Biochemist: The target is an archaeal Roadblock/LAMTOR2 domain-containing protein: MGNNYDELTQKILALDPQVRFAGVANNKGELVAGGQKDDVEKLLAEDDVKMSIHYALQKRDLYTNLAYRIGNETSSITEYEKVTMITIPISSSELFLVSTEPRADYLKIIDAVRSELGLSGD

The starting minibinder is: SLTDEAIRKLERLQEKLKDNEEIAFAISIQLELLKAAKAAGTVTAEQLKDAANFVQRKYYFVKFVKGLNEAVKKAEKEIDALADKVN

Backbone model:
């Protein structure tokens, strides 16, 4: 069973016109699949994208000490004035990353990713 | 055992990286968790993966962010010096 994140990231980029970015990051802060949607303004340079990935990975780890009471993180949504960032843990070593226009249908996007990977809790 | 091997590898990494307090602390957290689970007989394969991945994420965060932070600090001094010179 190979990881076909290339197909999934393309599905998510096509899922909604408000999606700007869909990719999968590893522990090193590298994108192993996906990226910026074609013909959408890049808000962050490549080094800033990598920095944002590192911060997202660290945020996930900060809350692991609480998981014994509240469970593991399944997703996060952070709205900024110009963009919304969505993170979805998809394995012990990988994080699915989506950015959208503000006020997109975040739950639709999260559900699509998790359902495709068999991670939906119901 | 895989648990013992993982603990030994983490202990060697902790010694190699002891001069970086943030990475060394991250390793110590994972060692404490793994050793407690081993003593209780409850170590899982997922816990071994989580420990290794946690440490790897911390290492690359420190490597990437620490280098950038040092560059920003050097640039701060140059910015202040320019402002002082022109004012």

Structural biologist: Every structure and outcome here is a computed prediction, with no laboratory measurement behind it.

Biochemist: The first round mutates the binder's helix 3 with E46R, N53Q and Q56Y. What happens?

Structural biologist: The modelled interface deteriorates sharply. In the template, our running best, N53 hydrogen-bonds to target N27 and S92, Q56 bonds to target N27, and E46 grazes target S92. The mutant has no reliable placement, perhaps because longer side chains overshoot these loops.

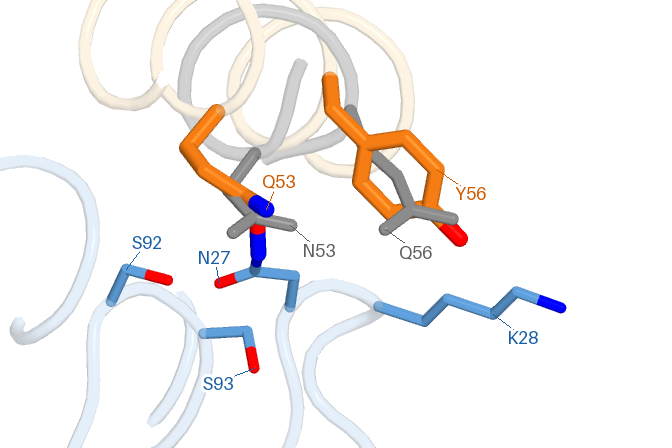
N53Q and Q56Y near target N27 and S92, with old side chains gray, new ones orange and target residues blue. Throughout, dashed lines are the polar contacts of just the one model drawn; the discussion ignores those that don't recur across predictions.

Biochemist: What about Q56A and F64W, in the same helix?

Structural biologist: The modelled interface deteriorates. Alanine cannot hydrogen-bond to target N27 through its side chain. F64 rests against target K50, M51 and H54, whereas the bulkier tryptophan misses M51. Either loss could matter.

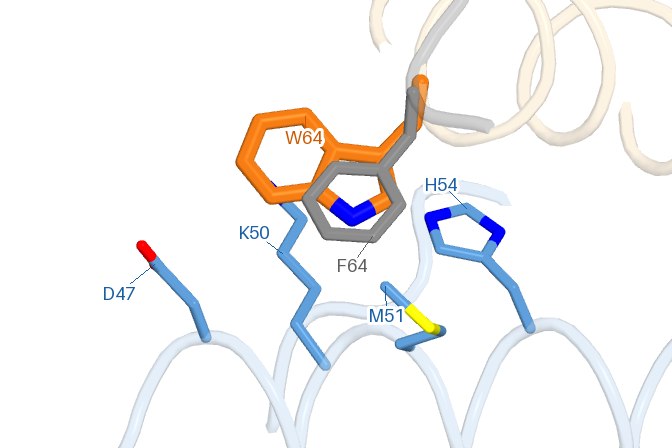
F64W beside target K50, M51 and H54.

Biochemist: And A39K in helix 2, with D50E and N53D in helix 3?

Structural biologist: A large deterioration, with no dependable bound model. A39 has no lasting contact, but D50 and N53 both hydrogen-bond to target S92. Glutamate changes the reach, and aspartate lacks asparagine's hydrogen-bond donor, so that network may fail.

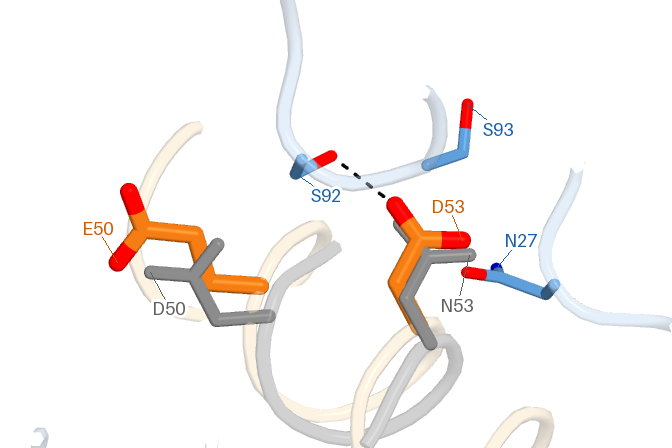
N53D and D50E near target N27, S92 and S93.

Biochemist: How do K49H and Q56N fare?

Structural biologist: The modelled interface deteriorates greatly, leaving the binder's position uncertain. K49, in helix 3, only brushes target S92. Asparagine keeps the amide of Q56 but may be too short to reach target N27.

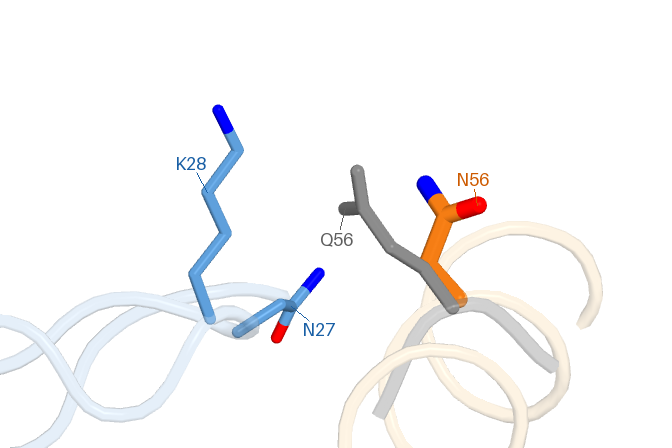
Q56N beside target N27 and K28.

Biochemist: Suppose we take Q56M with F61Q?

Structural biologist: The model deteriorates severely and finds no convincing arrangement. Methionine lacks the amide that bonds to target N27. Glutamine removes a helix 3 ring lying against target H54, Y55 and Q58, probably covering that surface poorly.

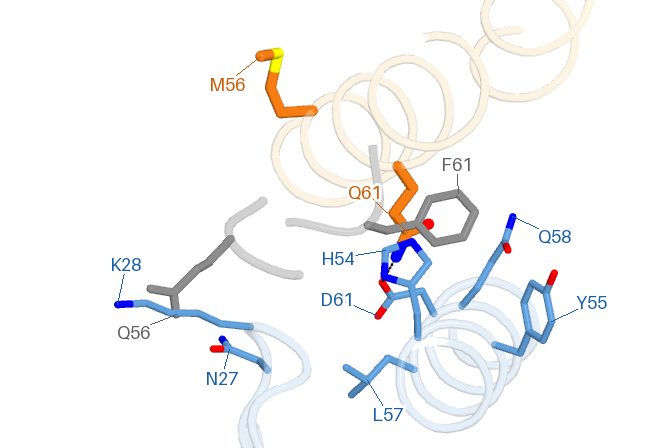
F61Q and Q56M near target N27, H54, Y55 and Q58.

Biochemist: What do D50I, Q56K and Y60F do?

Structural biologist: They bring a steep deterioration, and no trustworthy complex. D50's bond to target S92 needs a polar group, and Y60, also in helix 3, leans on target K28. Lysine at 56 might be repelled by that target lysine, though the effects are inseparable.

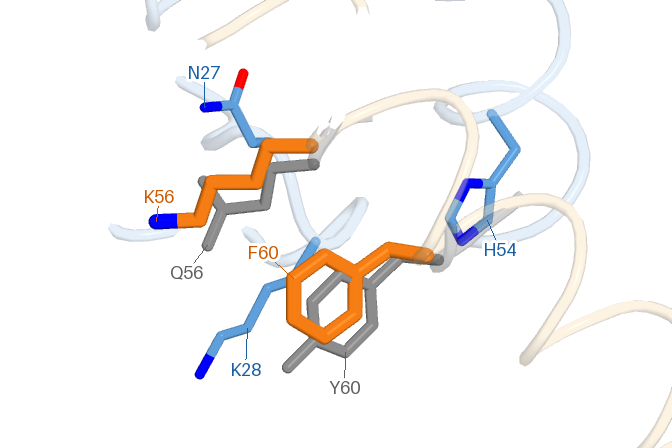
Y60F and Q56K near target N27 and K28.

Biochemist: Next, N53T and R57S?

Structural biologist: The modelled interface deteriorates drastically, with no settled binding mode. Helix 3's R57 forms a salt bridge with target D61, hydrogen-bonds to target N27 and the S92 backbone, and lies against target L57. Serine cannot span these, and threonine may disrupt N53's bonds.

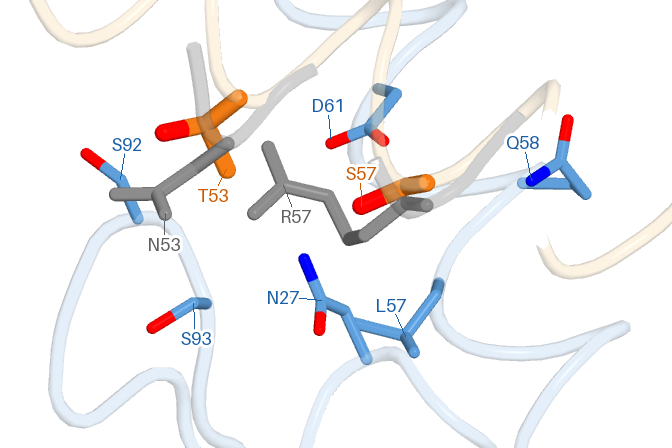
R57S and N53T near target N27, L57, D61 and S92.

Biochemist: How about V65F in helix 3 and K85L in helix 4?

Structural biologist: The modelled interface improves greatly. V65 has no steady partner, while phenylalanine reaches target M51 and Y55, plausibly extending the hydrophobic patch. Position 85 stays off the target, though its share is unknown. Around target S92, binder K49 gains contact and N87 a hydrogen bond, while D50 loses its bond and N53 some packing. Both mutations enter the template.

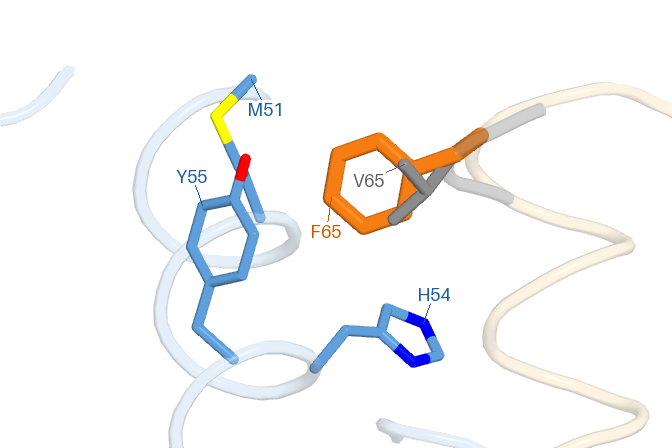
V65F beside target M51, H54 and Y55.

Biochemist: On that template, what do N53Q and Y60R give?

Structural biologist: A major deterioration, with no credible docked position. Glutamine may misplace the amide that N53 offers target N27 and S92. Arginine puts a positive charge where tyrosine meets target K28, a likely repulsion.

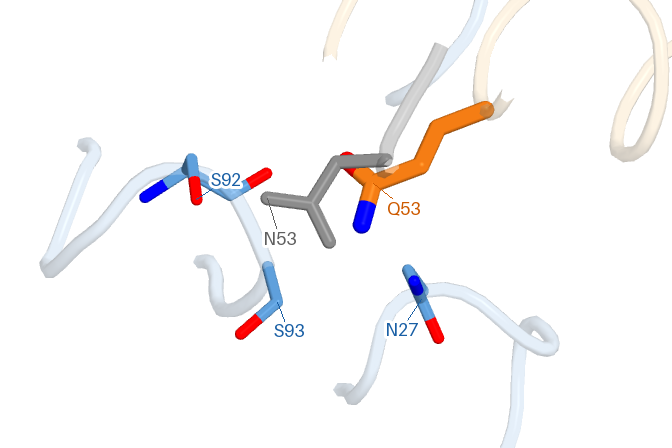
N53Q near target N27, S92 and S93.

Biochemist: And F54I in helix 3, V72D in helix 4 and N87L at the binder's tail?

Structural biologist: Here the modelled interface improves. F54 contacts target D61, and isoleucine adds target T64, suggesting that a branched side chain fits well. Binder F65 also gains target H54. Position 72 makes no steady contact, L87 gives up the bond to target S92, and N53 loses its bond to that residue's backbone. All three carry forward, with the credit unresolved.

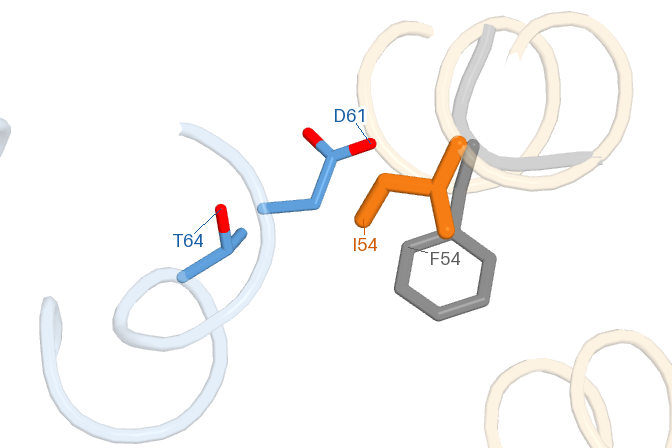
F54I beside target D61 and T64.

Biochemist: What follows from A6V and Q14R, in helix 1?

Structural biologist: The modelled interface holds about level, so the template stays. Neither position engages the target before or after. Binder E46 and N53 lose hydrogen bonds to target N72 and S92 respectively, at no evident cost.

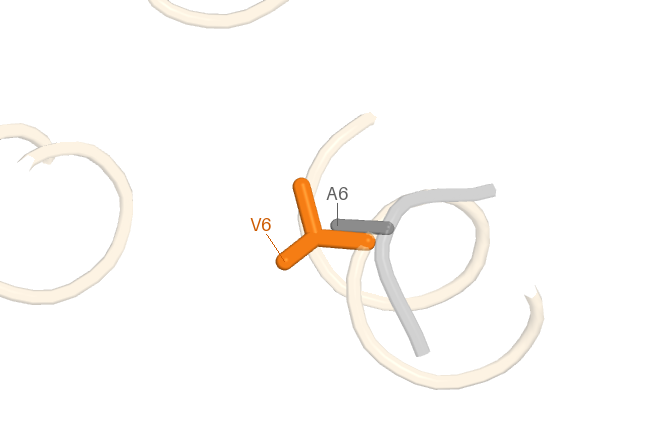
A6V, with no target residue close enough to draw.

Biochemist: Now E46D, K58N and F61L, all in helix 3?

Structural biologist: The modelled interface deteriorates substantially. Each side chain shrinks, apparently falling short: D46 loses target N72, N58 loses lysine's hydrogen bond to target Q58, and L61 keeps Q58 but leaves target H54 and Y55. Binder N53 and R57 shed hydrogen bonds too.

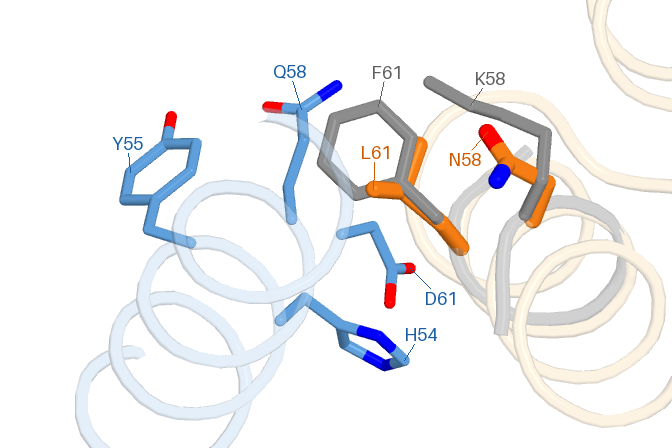
F61L and K58N near target H54, Y55 and Q58.

Biochemist: What of L33R in helix 2, E46P, and D80M in helix 4?

Structural biologist: The model deteriorates. Arginine gains a backbone hydrogen bond at target N65, which leucine only skims. However, proline loses the bond to target N72 and may strain helix 3, while methionine trades a salt bridge with target K28 for simple packing.

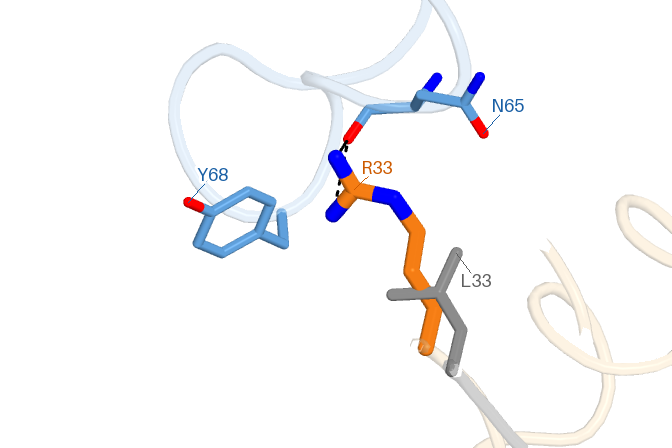
L33R near target N65 and Y68.

Biochemist: And L33Q with F61P?

Structural biologist: The modelled interface deteriorates. Q33 drops the faint contact with target N65. P61 retains target H54 but loses Y55 and Q58. Binder F64 gains target D47, while I54 leaves target D61 and T64, possibly because proline distorts the helix.

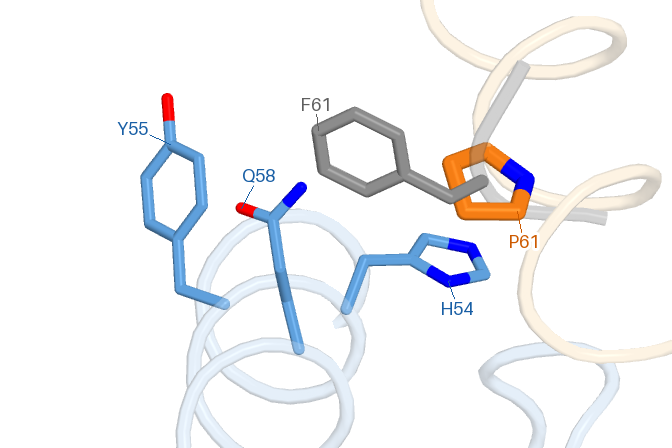
F61P beside target H54, Y55 and Q58.

Biochemist: Where do D50N and R57A lead?

Structural biologist: To a large deterioration. Position 50 rests on target T64 with either residue. Alanine keeps the backbone bond to target Q58, but loses the salt bridge to target D61 and the bonds to N27 and S92, the likelier cause.

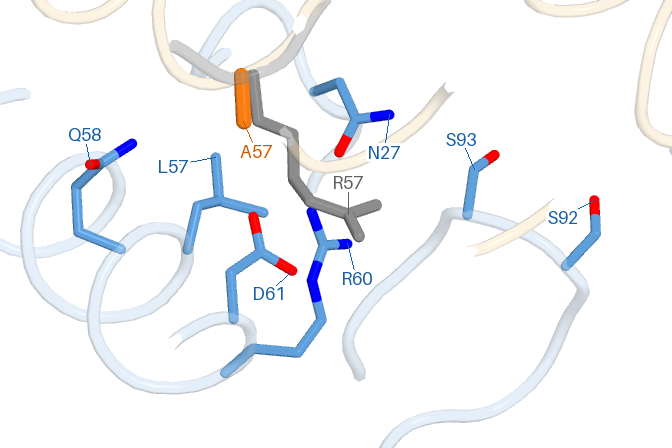
R57A near target N27, Q58, D61 and S92.

Biochemist: What if D50N comes with I54V?

Structural biologist: The modelled interface deteriorates. N50 still meets target T64, whereas valine, a carbon shorter than isoleucine, keeps only target D61. Reach may matter at 54, but so may the lost charge at 50.

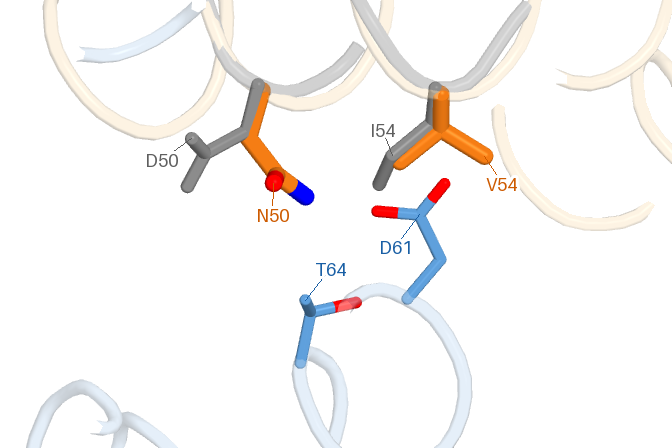
I54V and D50N near target D61 and T64.

Biochemist: How about A6V with I29Q, in helix 2?

Structural biologist: The modelled interface improves, and both join the template. V6 stays off the target, Q29 loses a marginal contact with target N65, and binder R57 now nestles against target D61. The contacts offer little explanation. A6V made no difference alongside Q14R, which hints at I29Q without isolating it.

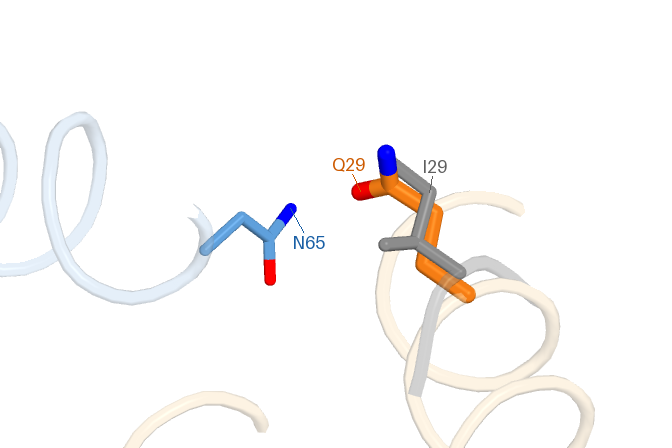
I29Q near target N65.

Biochemist: What happens with Y60R and F64I?

Structural biologist: The model deteriorates heavily, and the binder cannot be placed with confidence. Arginine may again be repelled by target K28, while isoleucine lacks the flat ring that covers target K50, M51 and H54.

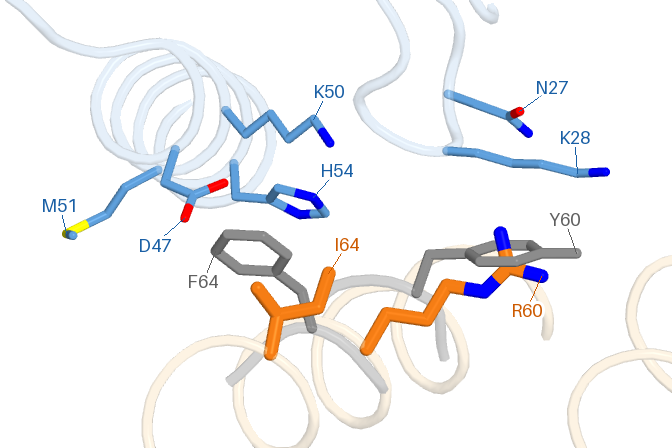
F64I and Y60R near target K28, K50, M51 and H54.

Biochemist: And K58N with F61H?

Structural biologist: The modelled interface deteriorates. N58 loses the bond to target Q58, and the smaller, more polar H61 merely grazes target H54 and Q58, suggesting that a ring alone is insufficient. Binder I54 also slips off target T64, and R57 loses its backbone bond to target Q58.

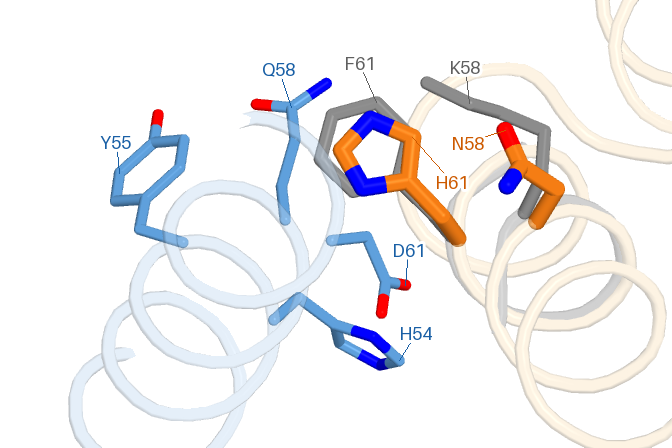
F61H and K58N near target H54, Y55 and Q58.

Biochemist: Which design comes out best overall?

Structural biologist: The template carrying A6V, I29Q, F54I, V65F, V72D, K85L and N87L. Its modelled interface is confident and greatly improved over the start: SLTDEVIRKLERLQEKLKDNEEIAFAISQQLELLKAAKAAGTVTAEQLKDAANIVQRKYYFVKFFKGLNEADKKAEKEIDALADLVL

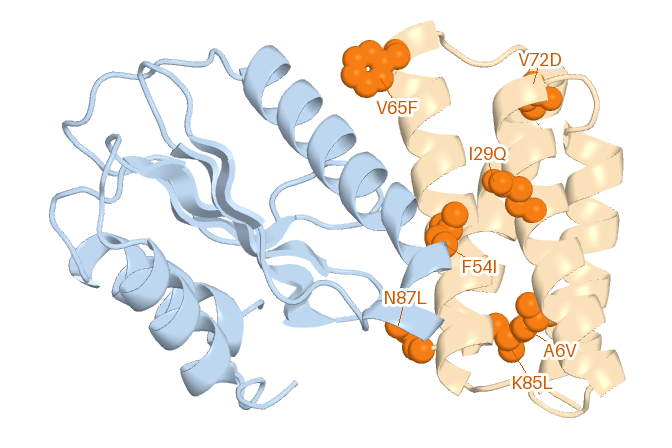
The final complex, target pale blue and binder pale orange, with side chains that differ from the start as orange spheres.

Biochemist: What does this target want from a binder?

Structural biologist: The predictions favor an interface carried by helix 3. At its polar end, they favor the amides N53 and Q56 against target N27, with N53 also bonding to target S92. Long, basic R57 and K58 reach target D61 and Q58, respectively, and branched I54 fits against target D61 and T64. Further along, phenylalanines at 61, 64 and 65 cover the patch around target M51, H54 and Y55. Binder Y60 and acidic D80 complement target K28.

The predictions disfavor resizing those amides, shortening the basic residues, replacing the phenylalanines, putting proline in helix 3 or bringing positive charge near target K28. Since every round combines mutations, these preferences remain inferences.